Client: The target is the ubiquinone/menaquinone biosynthesis methyltransferase UbiE from Bacillus.

Target sequence: MEEEDIQKGYFDIIYSIYALGWTSNLGKTVEFIYSYLKPGESFIFSWEHPVYSNLQYGTEEVAIKSSYHEETSITFETFKGENVQAILYKRKISTYINELNRAGFIIERIEEPEPSSSFDGELAEPSTKYYSLYKARVVPTTFIIKARKQIVL

Starting binder: MNNLIIFSTNKISDDDLKVFVKIVQEIQEIASEYDGYEDAFLIDDDEILEIMEKYGRRDPYRLRRR

Predicted structure:
């Protein structure tokens, strides 16, 4: 656990891909990241878009199945065919932004990218898949935030 | 599940966000091959690392500057 004695304020960039939604204490994780980042430098991360998280599974319709307003946890008893409990924490975009701001980050940019253009013509047919390009063309699957550690004088 | 948070002393470019968006789009493309929500995260850490290295990203975990 210990750890190297890595100096606070040491890193020039911190980034994560699809990780923060598995954290039970987002605020503590964000504070940890903030502490190791050089002042003026950025944290960039992505997570599943919470609107997409509330779409109905197993249907070709683009339909909402659950409330965006409910920040609940979802327990998976089996993950990737393994008997491993995994807990996903559903959060609004505003929750991420407010925790970042509270820790001292400034939000520089939010991206909600469309699917790659290479998929557009080939995978536009209706699909029951959870990650369907048909659905992703009208509801973003992902959001990305770039947040800068403010310089405190 | 994926728990990768990468700490780096090297920026890849001034347009790190644009590169990051491309990485996420490629991951999204791979995820579209699966049927279920948990199946969509069958991309493991090694696959994510391969994609990140394609775009010049540093290795994950506790990276020190080179």
């Amino acid at each position: 656990m210990e750890e190297e004695d890595i100096q606070k304020g040491y890193f020039d960039i911190i980034y994560s891909i699809y990780a923060l939604g598995w954290t039970s204490n987002l605020g503590k994780t964000v504070e940890f990241i903030y502490s190791y980042l050089k002042p003026g430098e950025s944290f960039i991360f992505s997570w599943e878009h919470p609107v997409y998280s509330n779409l109905q599974y197993g249907t070709e319709e683009v339909a909402i199945k659950s409330s965006y307003h409910e920040e609940t946890s979802i327990t998976f008893e089996t993950f990737k065919g393994e008997n491993v409990q995994a807990i996903l924490y559903k959060r609004k975009i505003s929750t991420y932004i407010n925790e970042l701001n509270r820790a001292g980050f400034i939000i520089e940019r939010i991206e909600e990218p469309e699917p790659s253009s290479s998929f557009d013509g080939e995978l536009a047919e209706p699909s029951t898949k959870y990650y369907s390009l048909y659905k992703a063309r009208v509801v973003p699957t992902t959001f990305i935030i770039k947040a800068r550690k403010q310089i405190v004088l | 599940m994926n728990n990768l948070i990468i700490f780096s002393t090297n920026k890849i470019s001034d347009d790190d966000l644009k590169v990051f968006v491309k990485i996420v789009q490629e991951i999204q493309e791979i995820a579209s091959e699966y049927d279920g929500y948990e199946d969509a995260f069958l991309i493991d850490d090694d696959e994510i690392l391969e994609i990140m290295e394609k775009y010049g990203r540093r290795d994950p975990y506790r990276l020190r500057r080179r």

Consultant: All the structures and binding effects we discuss are computed predictions, not measurements.

Client: For the first round, can I order I6P/I27V/E33K without losing binding?

Consultant: Yes, predicted binding holds steady, though the pose shifts. Proline lacks a backbone NH, and position 6 loses its strand pairing with target Y15. Binder V27 only grazes target I17, while K33 reaches target D120. Gains and losses may cancel, so the running best stays.

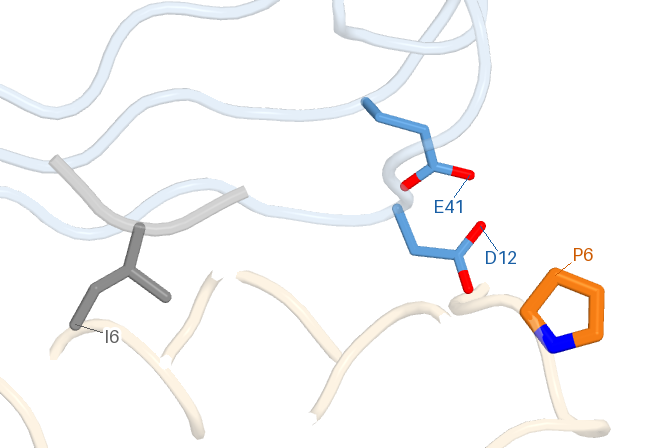
I6P near target D12 and E41, with the old binder laid onto the new pose: old side chain gray, new one orange, target residues blue. The close-ups each come from a single predicted structure, whose polar contacts are dashed; the description keeps to bonds found in a majority of the models.

Client: Does Y37I bind better or worse than the running best?

Consultant: Neither, by prediction. The binder's tyrosine lies against target Y57, F76, L88 and Y130. Isoleucine keeps F76 and Y130, so a smaller hydrophobic group seems sufficient, but the swap isn't adopted.

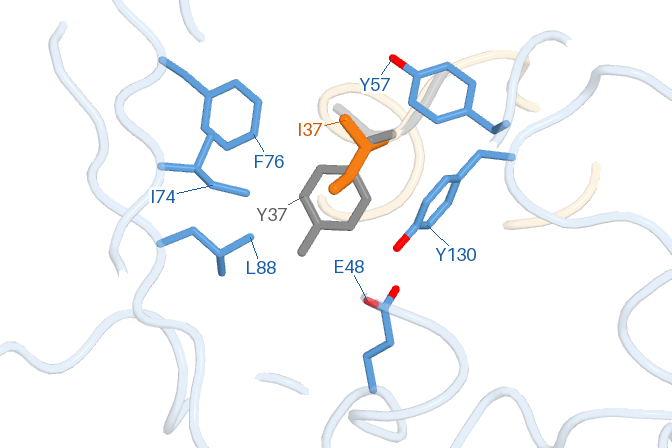
Y37I among target Y57, F76, L88 and Y130.

Client: Is E29I a favorable change?

Consultant: It's predicted to be neutral. Glutamate and isoleucine both rest on target F119 from the binder's first helix, suggesting that the charge matters little. E29 stays.

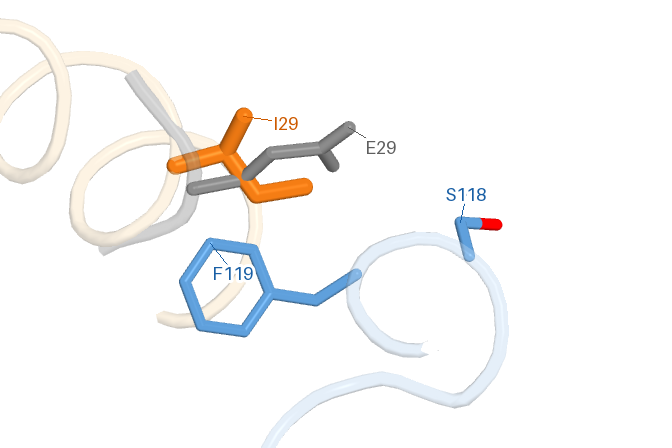
E29I beside target S118 and F119.

Client: Can I order I12K without risking binding?

Consultant: Yes, binding is predicted to improve. Neither side chain holds a lasting target contact from this loop, so direct contacts don't explain it. Elsewhere, binder L4 gains backbone pairing with target I17, and binder L63 meets target I6. This becomes the running best.

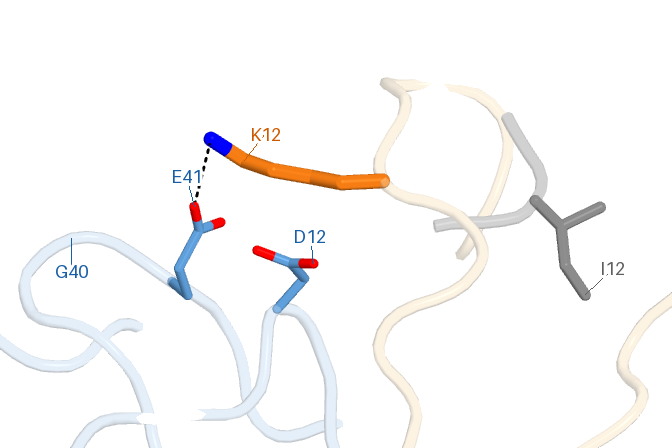
I12K near target D12 and E41, with the old binder laid onto the new pose.

Client: Is F7Y/S8W/M52W better or worse?

Consultant: About the same in predicted binding. Binder F7 sits against target F11, I14, F32 and Y36. In the variant, W8 takes over F11 and I14 while Y7 pairs with target Y15, as though the binder's strand slips by a residue. W52 keeps methionine's contacts with target Y15 and I17. Nothing carries forward.

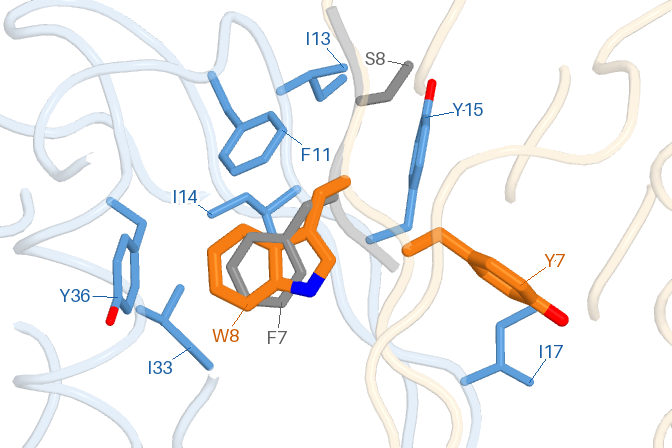
F7Y and S8W near target F11, I14, Y15 and Y36.

Client: Would L4Y/F7W/M52D favor binding?

Consultant: No, it's predicted to be far worse, with no reliable bound arrangement. Tryptophan might crowd the site binder F7 occupies, or aspartate might sit badly where binder M52 covers target Y15 and I17. Binder L4, which pairs with target I17, changes too, so no single swap takes the blame. All are dropped.

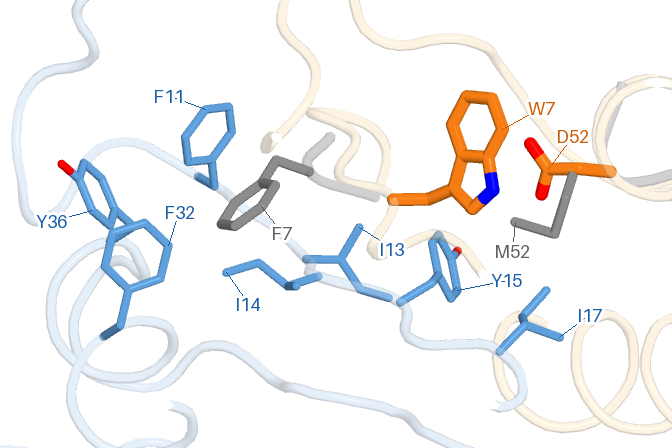
F7W and M52D laid onto the earlier design's pose, near target F11, Y15, I17 and F32.

Client: Can I order S8L without losing binding?

Consultant: Yes, predicted binding improves. Serine pairs through its backbone with target D12 and I13, whereas leucine settles against target F11, I14 and Y36. The strand appears to slip again, leaving binder F7 paired with target Y15 and binder T9 with target D12 and I13. Leucine probably suits that hydrophobic patch, and it joins the running best.

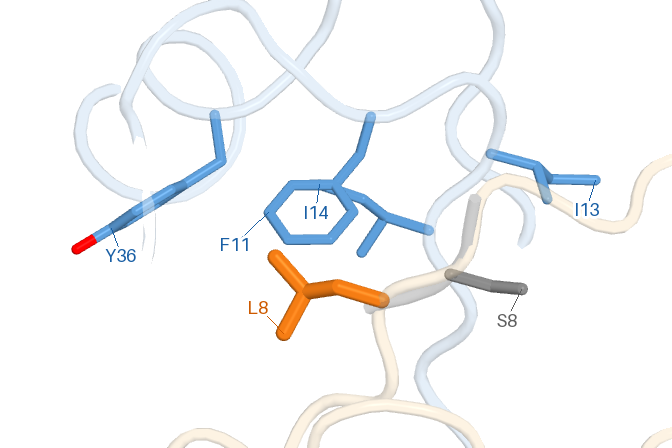
S8L with target F11, I13, I14 and Y36.

Client: How does T9I/D39G/L42S compare with that?

Consultant: Better, in the predictions. Binder I9 keeps threonine's backbone bonds and adds contact with target I13 and Y15, plausibly a good use of its greasier side chain. Binder G39 brushes target Y130 and Y131, where aspartate made no lasting contact. Binder S42 keeps target F79 but loses leucine's contact with K80. The swaps carry forward together, with the credit unresolved.

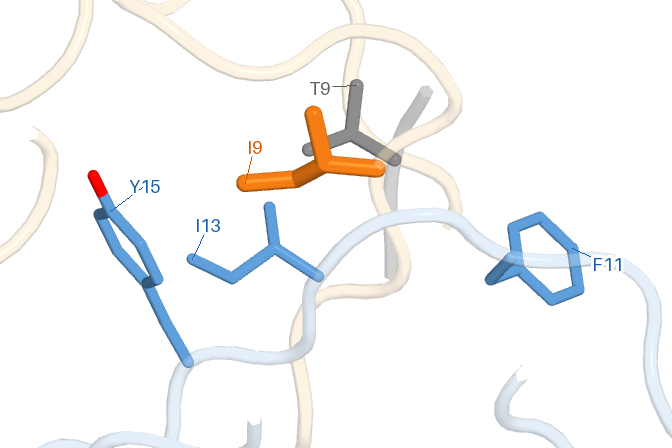
T9I beside target F11, I13 and Y15.

Client: Is V19T favorable?

Consultant: Neither favorable nor harmful, by prediction. Both side chains only skim target Y15, so this helix position probably contributes little directly. Valine stays.

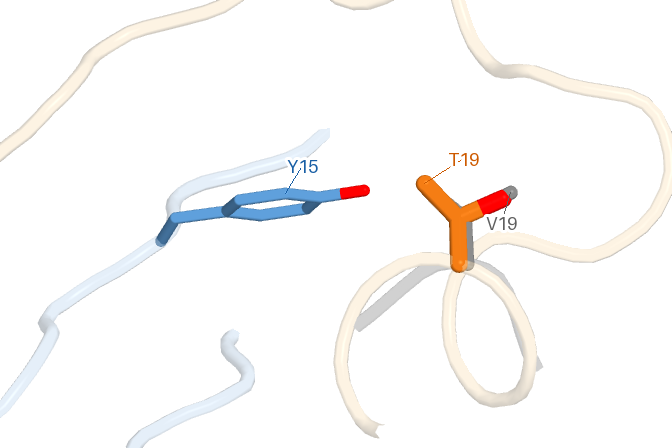
V19T near target Y15.

Client: Is E38Y/F41L/R65I safe to order?

Consultant: Yes, binding is expected to improve. Position 38 moves from target Y57 to the rings of F76 and F79, and position 41 from target Y18 and Y131 to W47, E48 and L88. Binder I65 gives up arginine's salt bridge to target E3, keeps F32 and adds T23 and T29. Better hydrophobic fit may explain it, and the set enters the running best.

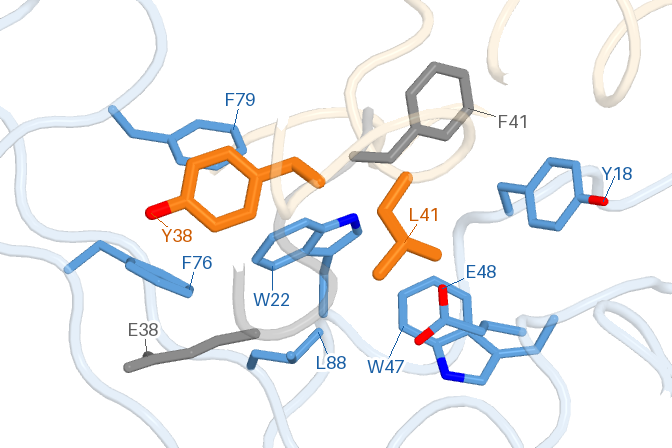
F41L and E38Y among target W47, E48, F76, F79 and L88.

Client: Does D16E bind better or worse?

Consultant: Worse; predicted binding drops. Glutamate keeps the hydrogen bond to target Y15 and the contact with I13, but no longer nestles against Y15. Binder K12, which by now touches target I13 and E41, also loses that packing. The extra length may disturb a close fit, so D16 stays.

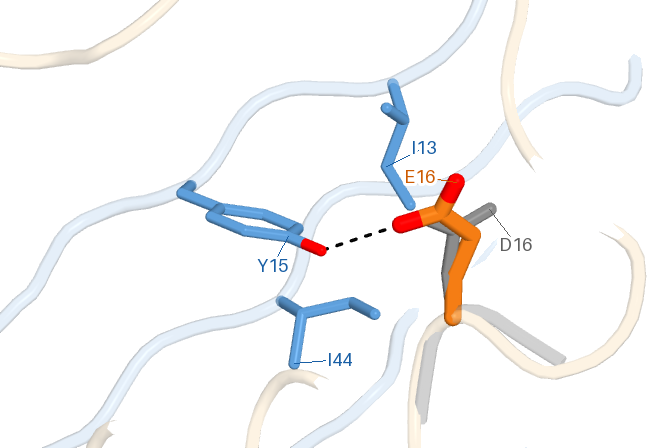
D16E with target I13, Y15 and I44.

Client: Would G36V be a favorable swap?

Consultant: No, the prediction is much worse and yields no dependable complex. The binder's glycine hardly touches target Y57 and Y130, so lost contacts are an unlikely cause. The loop may need backbone angles or clearance that branched valine can't provide. Glycine stays.

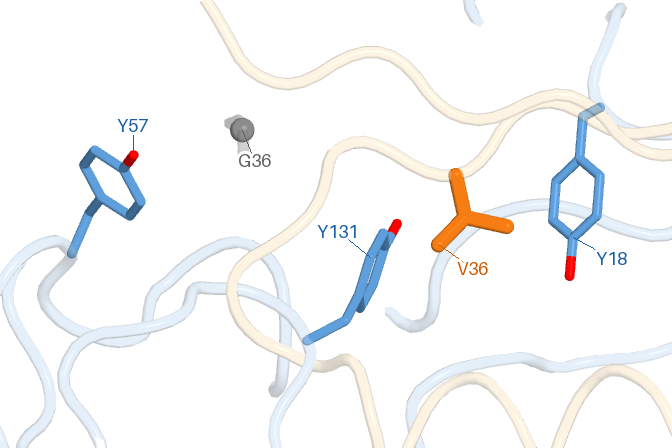
G36V laid onto the earlier design's pose, near target Y18, Y57 and Y131.

Client: Can I order F7Y/Y38W/L63N and keep binding?

Consultant: No, predicted binding falls. Binder Y7 keeps its pairing with target Y15, and binder W38 adds target W22 to F76 and F79. But binder N63 loses leucine's hold on target I6, F32 and Y36. A polar group withdrawing from that patch is a plausible cause, though it isn't isolated. The running best stands.

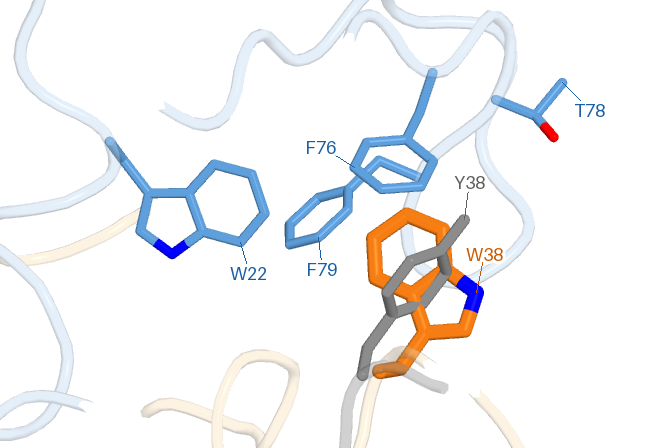
Y38W beside target W22, F76 and F79.

Client: Is F7M/A40S/M52I better or worse than the running best?

Consultant: Far worse, as modelled. Binder M7 leaves the pairing with target Y15 for F11, I14 and Y36, the patch binder L8 had filled, suggesting that the strand slips back. Binder S40 trades target Y18 and Y131 for F79, and binder I52 keeps target I17 but loses Y15. Any of these could contribute, and none is kept.

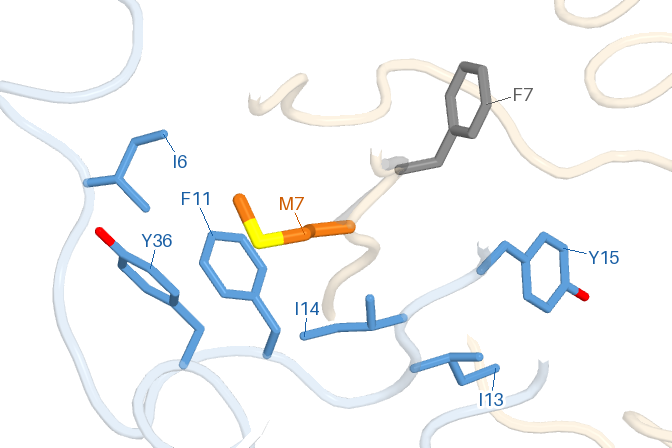
F7M among target I6, F11, I14, Y15 and Y36.

Client: Is L4Y on its own favorable?

Consultant: It's neutral in the predictions. Tyrosine leans on target W22 just as leucine does. That hints that the other swaps drove the predicted loss with L4Y/F7W/M52D, although the binder has changed since. L4 stays.

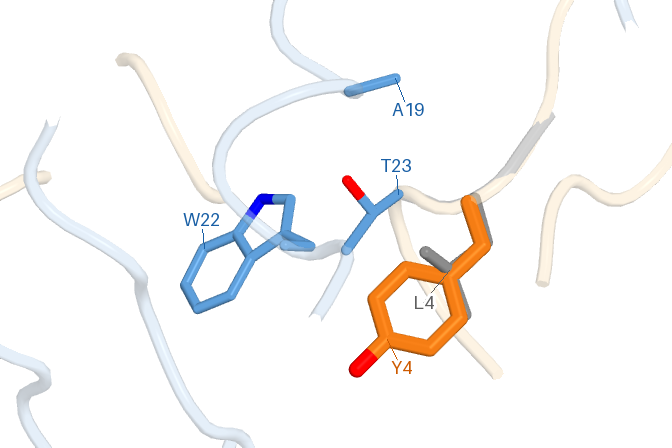
L4Y near target A19, W22 and T23.

Client: Can I order M1Y/Q28M/L63V without losing binding?

Consultant: Yes, it's expected to hold steady. Binder Y1 spreads over target W22, F79 and K80 and pairs with Q85, which methionine only grazed. Binder M28 gives up glutamine's hydrogen bonds to target Y18, T141 and T142, lying against Y18, F119 and Y131 instead. Binder V63 keeps target F32 but loses I6 and Y36. These effects may offset each other, and the running best is unchanged.

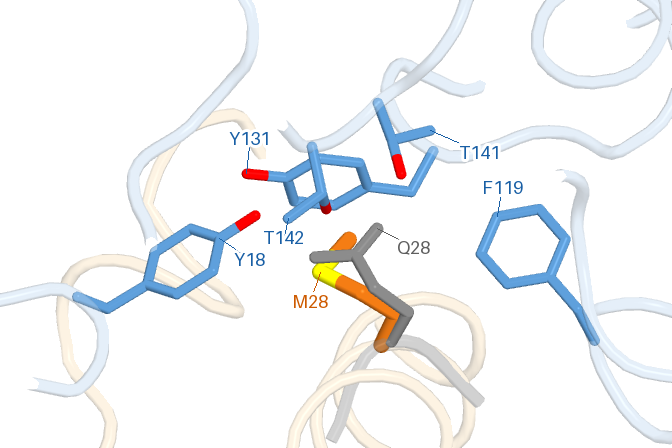
Q28M among target Y18, F119, Y131, T141 and T142.

Client: Does Y38E/G39D/L41F bind better or worse?

Consultant: Neither; predicted binding is about the same. Binder E38 still reaches target F76 and F79, F41 keeps target W47 and E48, and D39 loses glycine's faint touch on target Y131. These are all starting residues, so the earlier gains may owe more to T9I, L42S or R65I, though none is tested alone. The reversions aren't adopted.

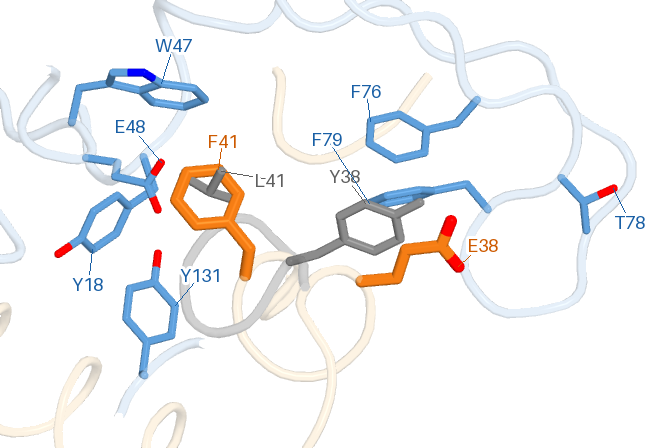
L41F and Y38E near target W47, E48, F76 and F79.

Client: Is I23F a favorable change?

Consultant: No, it's predicted to be strongly unfavorable. Isoleucine rests on target Y15, and phenylalanine also reaches I17. However, binder M52 loses target I17, and binder R57 stops lying against target Y15, though it gains a hydrogen bond there. The ring probably crowds its neighbors, so I23 stays.

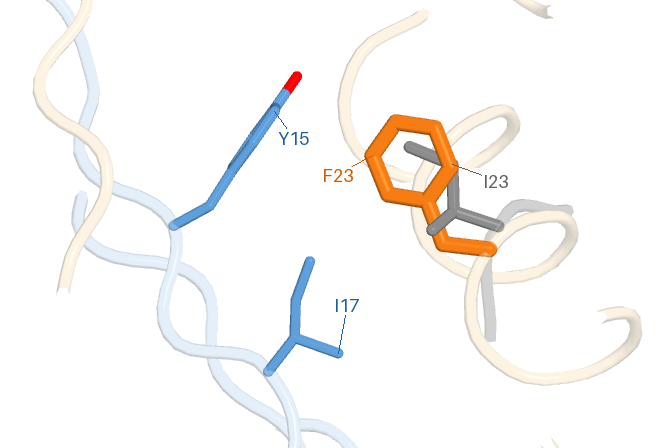
I23F beside target Y15 and I17.

Client: Which design comes out best overall?

Consultant: The one carrying S8L/T9I/I12K/E38Y/D39G/F41L/L42S/R65I. It's predicted to bind far better than the start, with a confidently modelled interface.

Final binder: MNNLIIFLINKKSDDDLKVFVKIVQEIQEIASEYDGYYGALSIDDDEILEIMEKYGRRDPYRLRIR

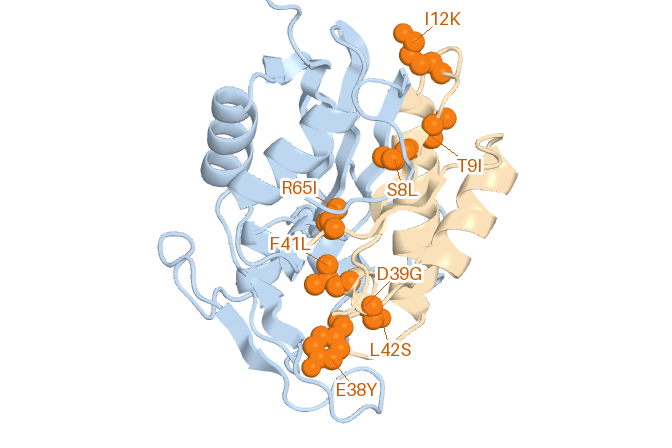
The final complex, with the target pale blue, the binder pale orange and side chains that differ from the start as orange spheres.

Client: So what does this target want from a binder?

Consultant: The predictions favor a strand that pairs with target D12, I13 and Y15 through binder positions 7 and 9, with leucine at 8 against target F11, I14 and Y36. Hydrophobic I9, L63 and I65 extend the binder's coverage, though their separate contributions are uncertain. Lysine is preferred to isoleucine at 12, and ends up in a salt bridge with target E41.

Along the binder's first helix, they favor short D16 and compact I23 at target Y15. Binder F20 and V24 supply hydrophobic contact around target I144, and Q28 supplies hydrogen bonds, but none of these is varied alone. Binder M52 covers target Y15 and I17. Positions 4, 19, 29 and 37 tolerate the alternatives tried, as do 38, 39 and 41 together.

The predictions argue against lengthening D16, putting a bulky ring at 23 or replacing G36 with valine. On weaker evidence from combined swaps, they also discourage asparagine at 63, aspartate or isoleucine at 52, serine at 40, and tryptophan or methionine at 7.